Researcher: The target is a DUF2470 domain-containing protein from Thiohalobacter: MSQTQTDTDFLAAEEKARMIEHMNEDHADAVLNYVHAFLGVQAATAARLLDIDRDAMSVEYHTDQGRVLGRIPFTEPLTGKAQIRPVLVEMAKVARQRLGLAVPAPH

The starting design is an antibody Fv, numbered sequentially along each chain: VH: QVQLQESGAEVMKPGASVKISCKATGYKFKGFFMEWMKQRPGGGLEYIGEIVVKVGKGYYNEKFKGKATFTADTSSNTAYMQLSSLTSEDSAVYYCARYSTRLDYWGQGTTLTVSS VL: DIELTQSPATLSVTPGDSVSLSCRASQSLSHYVHWYQQKSHEPPRLLIKYASVLESGIPSRFSGSGSGTDFTLSINSVETEDFGMYFCGQSVGKPTTFGGGTKLEIK

Computed backbone of the complex, before any changes:
């Protein structure tokens, strides 16, 4: 898919690769939560971050049928690399809130 | 210090089964998938399938369904591939490789020879 | 299955030559192509990830480029330890697939 900007304009390819690797190595559960909460695919059993661009994250997830690709838009386009971590942290919180409302008993 | 150590070479007769191990060290074993590949002499790499280690579920290339079975033991950080009903076409080197979106670390390979 | 076609099948070169290896995908892969080196009697080793990002510990004479369907691995000034097989691979489609390989051999 063509982008309006190159990866070097927003985030250098090496820096993007390190960020993706960090998320998948240390925060894979958060990536799965994004799939459950934002794509609504409750049957997903595992997920990996593939890519981040200004507008969205690209994910792969596993269901009983194998790997599926998905795209999770950000609420607003990212303005630069410093914004990525705060946005991912906020998305992790929102995902947990949605899943907690779907899982725990009511108050 | 990621390392994948596979079990040693095997010489098997047709019709037998073999179980190849892949012991992982240096990383969070449950945090990654493990993929398995076949390489015949002089041939390219062929994907057999993968195991999602965290949940213990295998996904197989259609060509290898019924031939290969994946398991994992998270207490020993070891992945396994069993190959059943061996034929001479199963003679190859078999690799495990760690998957996160690409295959960044590979085992040293297990040579399987199936002959009468 | 996503087919990866590598060319040439064999490159015969003298140490010090510069070379380029081609990998063409049957479907667009964006930048999600990886390059592996396999020396005789050794397992494959990841060289280049995400089309253009050099894996840690790989000499800078290796580089990768391309996106979409056309990808190139370049070796600037081939050294004697570089002889062996080179594979491109993708894991975003199912199943994971590899090119048929390019053999880099001494002239």
């Amino acid at each position: 898919m063509s982008q309006t900007q190159t990866d070097t304009d927003f985030l250098a390819a090496e820096e993007k690769a390190r960020m993706i690797e960090h998320m998948n190595e240390d925060h894979a559960d958060a990536v799965l939560n994004y799939v459950h909460a934002f794509l609504g695919v409750q049957a997903a059993t595992a997920a990996r971050l593939l890519d981040i661009d200004r507008d969205a994250m690209s994910v792969e997830y596993h269901t009983d049928q194998g790997r599926v690709l998905g795209r999770i838009p950000f609420t607003e386009p990212l303005t630069g690399k410093a914004q990525i971590r705060p946005v991912l942290v906020e998305m992790a919180k929102v995902a947990r809130q949605r899943l907690g409302l779907a899982v725990p008993a009511p108050h | 210090q990621v390392q994948l150590q596979e079990s040693g070479a095997e010489v098997m007769k047709p019709g037998a089964s073999v179980k190849i191990s892949c012991k992982a060290t240096g990383y969070k074993f449950k945090g990654f998938f493990m993929e398995w590949m076949k390489q015949r002499p002089g041939g390219g790499l062929e994907y057999i399938g993968e195991i999602v280690v965290k949940v213990g579920k295998g996904y197989y290339n259609e060509k290898f369904k019924g031939k290969a079975t994946f398991t994992a033991d998270t207490s020993s950080n070891t992945a396994y591939m069993q190959l059943s009903s061996l034929t001479s076409e199963d003679s190859a080197v078999y690799y495990c490789a760690r998957y996160s979106t690409r295959l960044d670390y590979w085992g040293q390979g297990t040579t399987l020879t199936v002959s009468s | 299955d996503i087919e990866l076609t590598q060319s040439p099948a064999t490159l015969s070169v003298t140490p010090g030559d510069s070379v380029s290896l081609s990998c063409r995908a049957s479907q667009s892969l964006s930048h999600y192509v990886h390059w592996y080196q396999q020396k005789s009697h050794e397992p494959p080793r990841l060289l280049i990830k995400y089309a253009s990002v050099l894996e840690s510990g790989i000499p800078s004479r290796f580089s990768g480029s391309g996106s979409g369907t056309d990808f190139t691995l370049s070796i600037n000034s081939v050294e004697t330890e570089d002889f062996g097989m080179y594979f491109c691979g993708q894991s975003v489609g199912k199943p994971t697939t590899f090119g048929g390989g390019t053999k880099l051999e001494i002239k």

How does it sit on the target?

Modeller: It has no reliably predicted position. All structures and effects on binding here are computed, judged from a predicted interface rather than measured.

Researcher: What does H to G at light-chain position 31, in CDR-L1, do?

Modeller: The variant ranks lower than the start. It gives up an imidazole ring for a more flexible backbone, but neither version is placed reliably enough for contacts to explain the result.

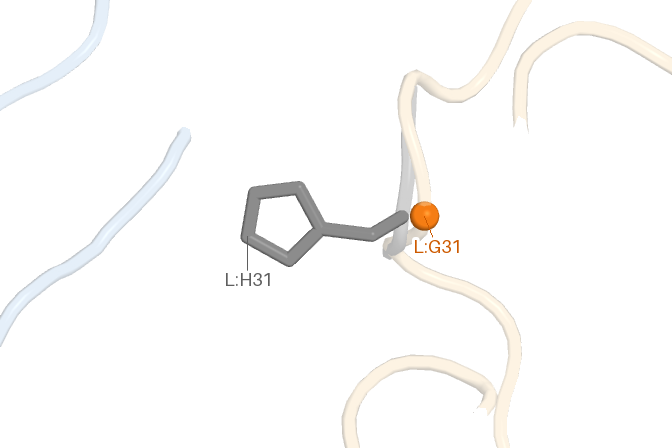
H to G at light-chain position 31, with the old side chain gray, the new residue orange and no target residue near enough to appear in blue. Each close-up shows one of several predicted models, with close polar atoms joined by dashes; the text counts only contacts that most of the models share.

Researcher: And Y to G at heavy-chain position 59, in CDR-H2?

Modeller: Predicted affinity is lower than for the start. A large aromatic side chain disappears, and the antibody's placement remains uncertain.

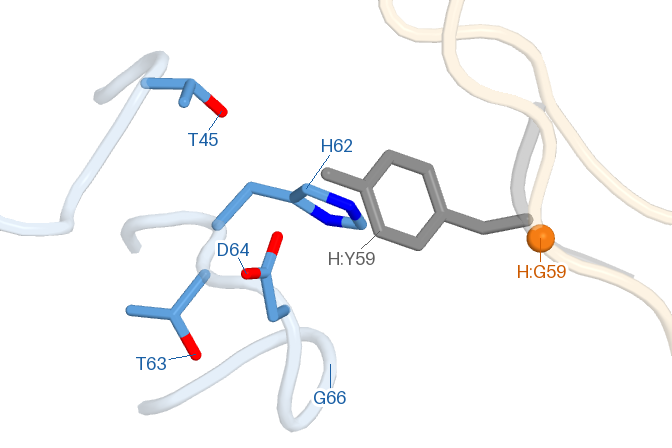
Y to G at heavy-chain position 59, with target T45, H62, T63, D64 and G66.

Researcher: What about Y to N at light-chain position 32, in CDR-L1?

Modeller: It is predicted to bind worse than the start. With a small amide in place of the ring, there is still no dependable interface to interpret.

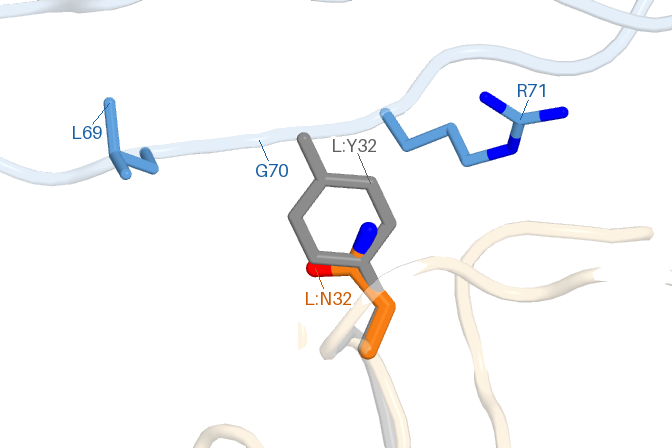
Y to N at light-chain position 32, with target L69, G70 and R71.

Researcher: How does R to S at heavy-chain position 98, in CDR-H3, fare?

Modeller: The predicted effect is negative. A long, positive side chain leaves the base of the loop, but without a settled pose the cause is unclear. The start remains the working design.

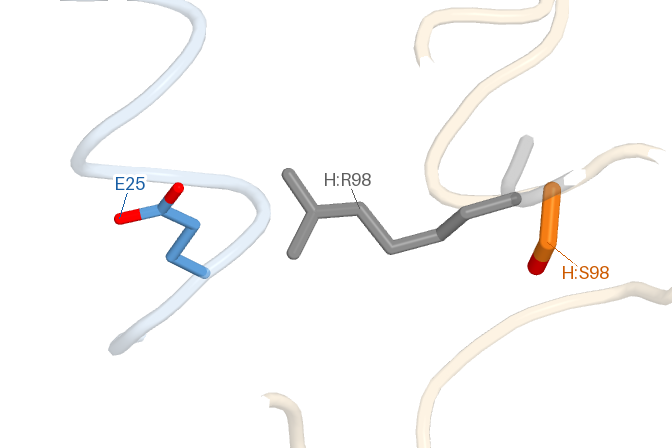
R to S at heavy-chain position 98, with target E25.

Researcher: And G to V at heavy-chain position 31, in CDR-H1?

Modeller: Predicted affinity is far higher, and this becomes the working design. The antibody now takes a defined position, with heavy-chain V31 resting against target E25 and hydrogen bonding through its backbone to target R48. Valine's compact, branched side chain may both supply packing surface and restrain a loop that glycine leaves loose.

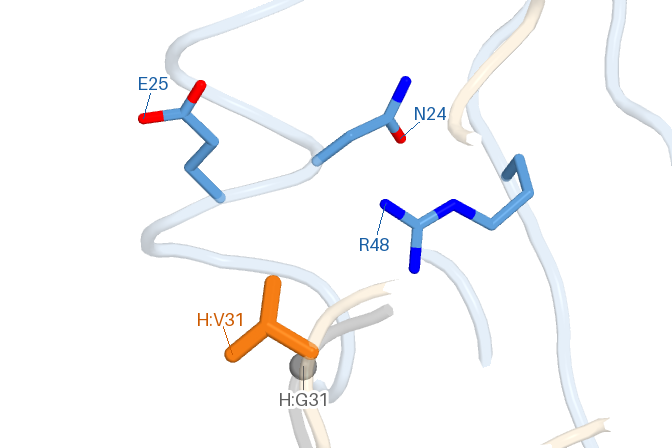
G to V at heavy-chain position 31, with target N24, E25 and R48.

Researcher: What happens with V to M at heavy-chain position 31?

Modeller: It ranks far lower, so valine stays. Methionine keeps the backbone bond to target R48 but loses the packing against target E25. Elsewhere, heavy-chain K28 gains a salt bridge to target D26, while light-chain H31 loses its hydrogen bond to target D51. The longer, more flexible side chain seems to fit this spot poorly and may shift the wider interface.

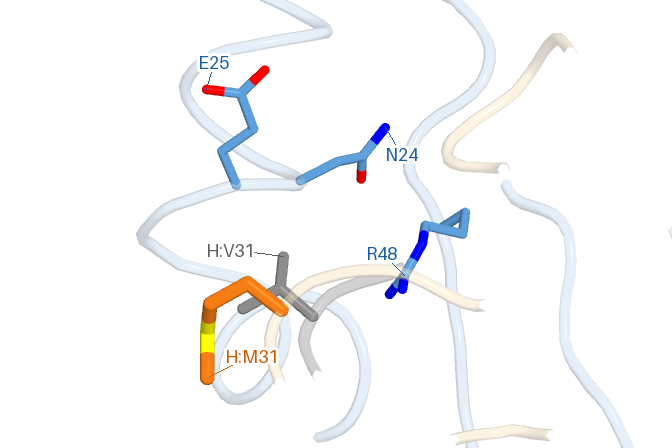
V to M at heavy-chain position 31, with target N24, E25 and R48.

Researcher: What about R to P at heavy-chain position 102, in CDR-H3?

Modeller: That is expected to reduce affinity sharply. In the working design, the arginine lies against target E21 and forms a salt bridge with it. With proline, the antibody no longer has a reliable placement, which could reflect the missing charge or the constrained backbone.

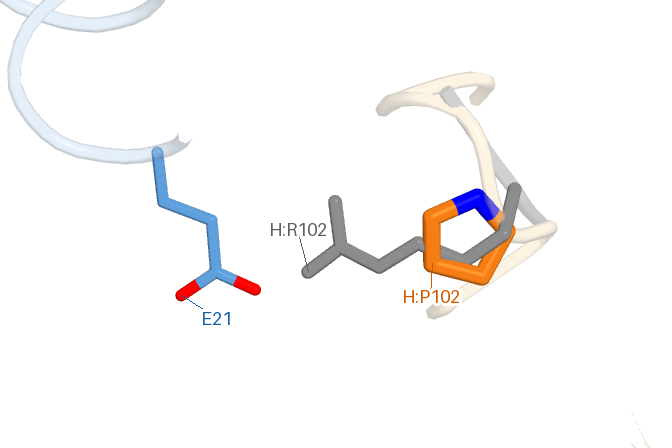
R to P at heavy-chain position 102, with target E21.

Researcher: And R to F at heavy-chain position 102?

Modeller: This is also predicted to bind far worse, so arginine stays. The pose again becomes uncertain. Phenylalanine offers bulk without proline's backbone restriction, which suggests that what both replacements lack is a positive charge facing target E21.

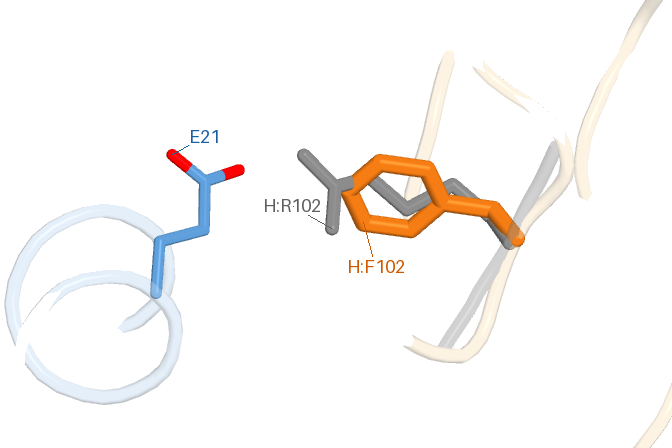
R to F at heavy-chain position 102, with target E21.

Researcher: What about two heavy-chain replacements together, F to Y at position 33 in CDR-H1 and V to I at position 52 in CDR-H2?

Modeller: The pair ranks higher, and both enter the working design. Heavy-chain Y33 lies against target A46, R48 and H62, as phenylalanine does. Heavy-chain I52 keeps valine's contact with target H62 and also reaches target A46. Slightly larger side chains may fill this patch more fully, though neither replacement can be credited alone.

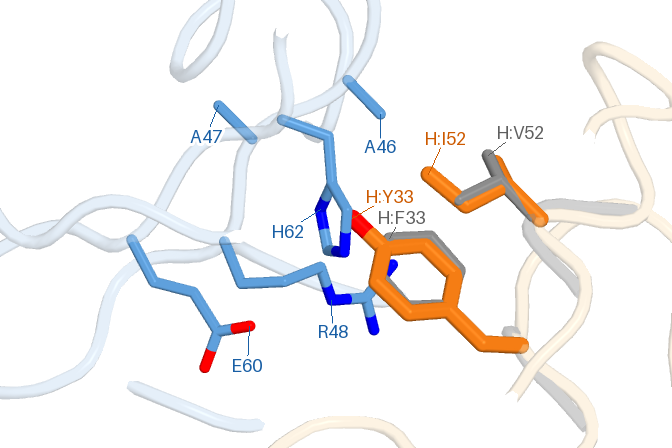
F to Y at heavy-chain position 33 and V to I at position 52, with target A46, A47, R48, E60 and H62.

Researcher: And I to V at heavy-chain position 52, with S to K at heavy-chain position 100 in CDR-H3?

Modeller: Predicted affinity is far lower, and neither is kept. Valine retains contact with target H62 but not A46. Lysine trades serine's backbone hydrogen bond to target R48 for packing and a salt bridge with target E25. A positive charge near target R48 may be unfavorable despite that new bridge, but its effect cannot be separated from the valine's.

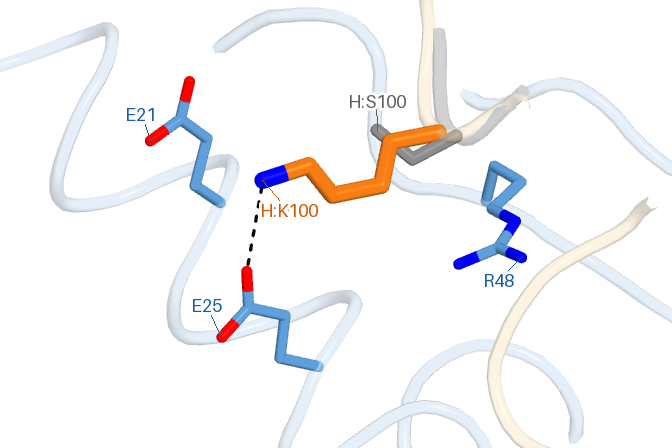
S to K at heavy-chain position 100, with target E21, E25 and R48.

Researcher: What comes of Y to F at heavy-chain position 99, in CDR-H3, with Y to G at light-chain position 32?

Modeller: The predicted effect is strongly negative, so both tyrosines stay. Each packs against and hydrogen bonds to an acidic residue, heavy-chain Y99 with target E60 and light-chain Y32 with target D51. Phenylalanine, lacking the hydroxyl, only grazes target R48, and glycine makes no lasting contact.

Heavy-chain Y33 also loses its packing against target A46, and heavy-chain E35 its salt bridge to target R67. Like charges draw together, heavy-chain E50 near target E60 and light-chain K94 near target R67, although light-chain E55 is no longer close to target E21. One or both tyrosines probably help hold the interface in register.

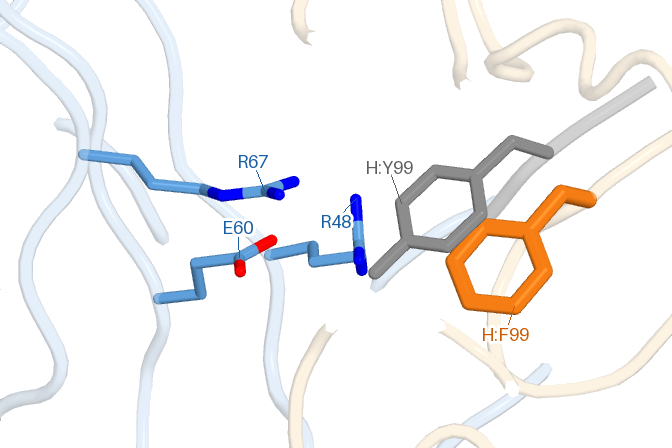
Y to F at heavy-chain position 99, with target R48, E60 and R67.

Researcher: What about K to N at light-chain position 49, in the framework?

Modeller: It is predicted to bind worse, and lysine is retained. Lysine forms a salt bridge with target E21, whereas the shorter, neutral asparagine just brushes target A17. Heavy-chain R102 stops packing against target E21, and light-chain K94 loses a hydrogen bond to the backbone of target R67. The like-charge approach of light-chain E55 to target E21 disappears too, apparently without making up for these losses.

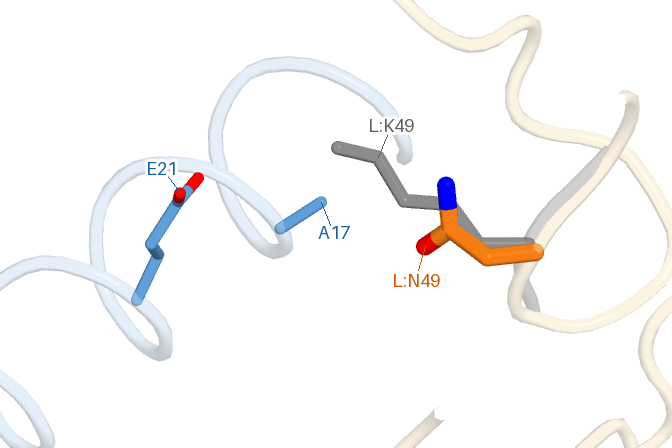
K to N at light-chain position 49, with target A17 and E21.

Researcher: And K to A at heavy-chain position 57, in CDR-H2, with T to W at light-chain position 96, in CDR-L3?

Modeller: The variant ranks far lower and is set aside. The original residues make only glancing contact, the lysine with target D64 and the threonine with target R67, yet replacing them leaves no dependable pose. Tryptophan might crowd the interface, but those light contacts do not explain the drop or identify its source.

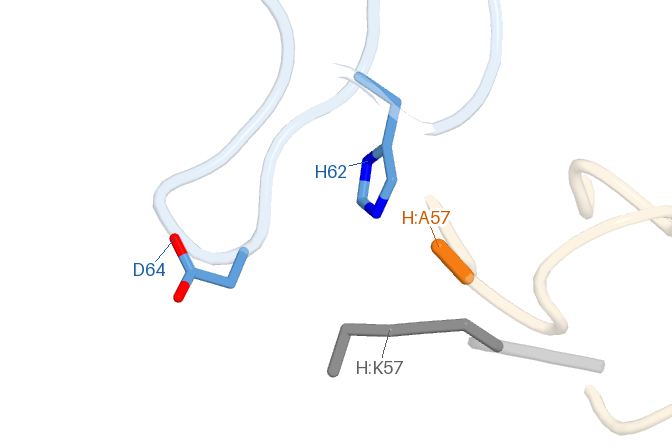
K to A at heavy-chain position 57, with target H62 and D64.

Researcher: How about S to D at heavy-chain position 100?

Modeller: This is expected to enhance affinity, and it joins the working design. In place of serine's backbone bond to target R48, aspartate forms a salt bridge with that arginine, and it also packs against and hydrogen bonds to target N24. Heavy-chain Y99 gains a hydrogen bond to target R67. Meanwhile, heavy-chain I52 loses contact with target A46, and light-chain K94 loses its packing and hydrogen bond with target R67. A negative charge seems to suit this position beside target R48, consistent with the lower rank of the variant carrying lysine here.

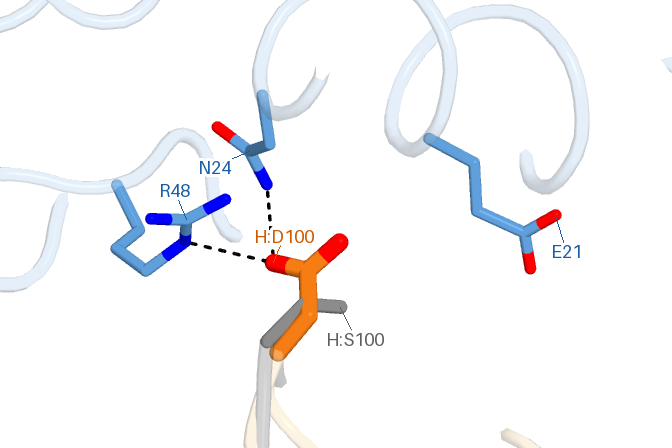
S to D at heavy-chain position 100, with target E21, N24 and R48.

Researcher: What does V to K at heavy-chain position 55, in CDR-H2, do?

Modeller: Predicted affinity is about the same, so valine stays. Lysine rests against target T45, which valine only skims, and heavy-chain D100 adds packing against target R48. The extra contact brings no evident benefit.

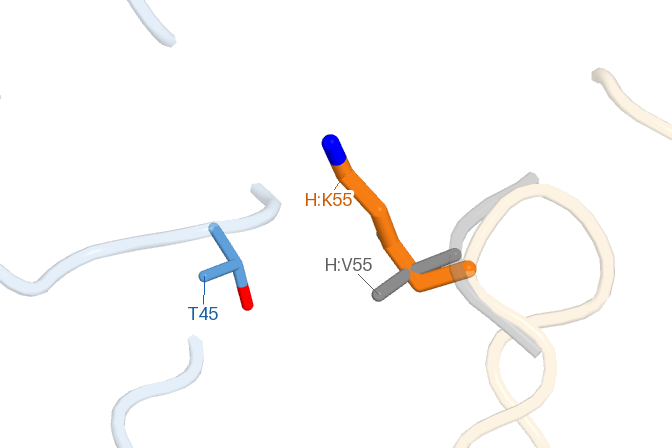
V to K at heavy-chain position 55, with target T45.

Researcher: And Y to G at heavy-chain position 33, with K to N at heavy-chain position 57?

Modeller: Together they rank lower, and the working design is unchanged. Glycine gives up the ring's packing against target A46, R48 and H62, while asparagine exchanges a faint contact with target D64 for one with target T45. Heavy-chain Y99 gains packing against target R48, but heavy-chain D100 loses it against target N24. The missing ring is the likelier cause, though this variant does not isolate it.

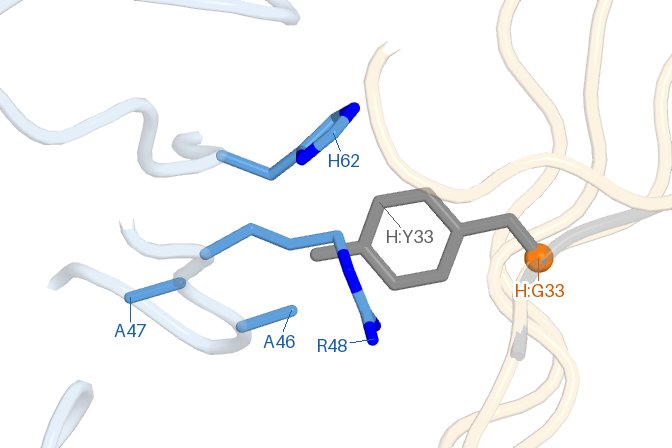
Y to G at heavy-chain position 33, with target A46, A47, R48 and H62.

Researcher: What about S to A at light-chain position 91, in CDR-L3?

Modeller: The predicted effect is neutral, and serine is kept. Both residues hydrogen bond to target R67 through their backbone, which probably explains why the hydroxyl matters little.

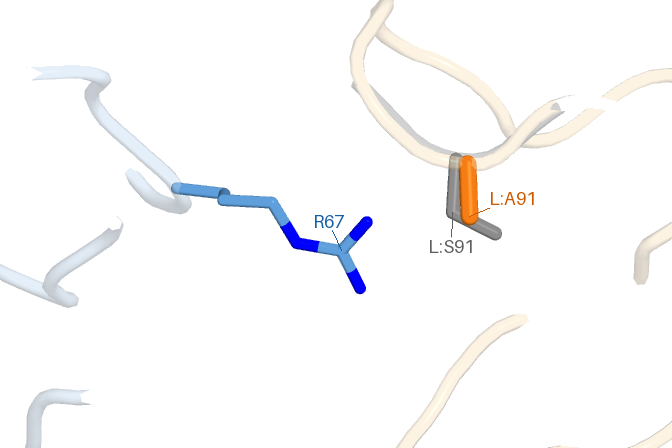
S to A at light-chain position 91, with target R67.

Researcher: Which design ranks highest overall?

Modeller: The one with four heavy-chain replacements: G to V at position 31, F to Y at position 33, V to I at position 52 and S to D at position 100. It has a confidently modelled interface and is predicted to bind far better than the start.

Its sequence is: VH: QVQLQESGAEVMKPGASVKISCKATGYKFKVFYMEWMKQRPGGGLEYIGEIIVKVGKGYYNEKFKGKATFTADTSSNTAYMQLSSLTSEDSAVYYCARYDTRLDYWGQGTTLTVSS VL: DIELTQSPATLSVTPGDSVSLSCRASQSLSHYVHWYQQKSHEPPRLLIKYASVLESGIPSRFSGSGSGTDFTLSINSVETEDFGMYFCGQSVGKPTTFGGGTKLEIK

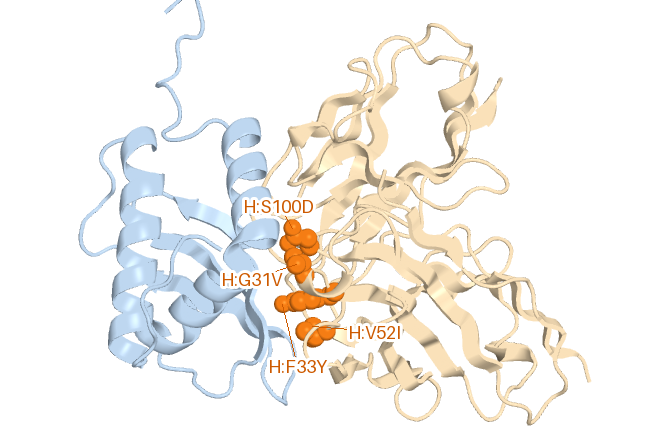
The whole final complex, with the target pale blue, the binder pale orange and the side chains that differ from the start as orange spheres.

Researcher: So what does this target want from a binder?

Modeller: The predictions favor a compact, branched side chain at heavy-chain position 31, against target E25, and matched charges nearby: aspartate at heavy-chain position 100 for target R48, with heavy-chain R102 and light-chain K49 for target E21.

Along the target's strands, they favor an aromatic ring at heavy-chain position 33 over target A46, R48 and H62, with a branched hydrophobic neighbor at heavy-chain position 52. Tyrosines at heavy-chain position 99 and light-chain position 32 suit target E60 and D51, although the evidence for these strand contacts comes from paired replacements. In the final model, heavy-chain E35 and E50 also form salt bridges with target R67, and heavy-chain Y59 lies against target H62 and G66.

The predictions argue against glycine or methionine at heavy-chain position 31 and against removing the positive charges facing target E21. Less certainly, they disfavor cutting interface rings back to glycine, lysine at heavy-chain position 100 and a bulky residue at light-chain position 96.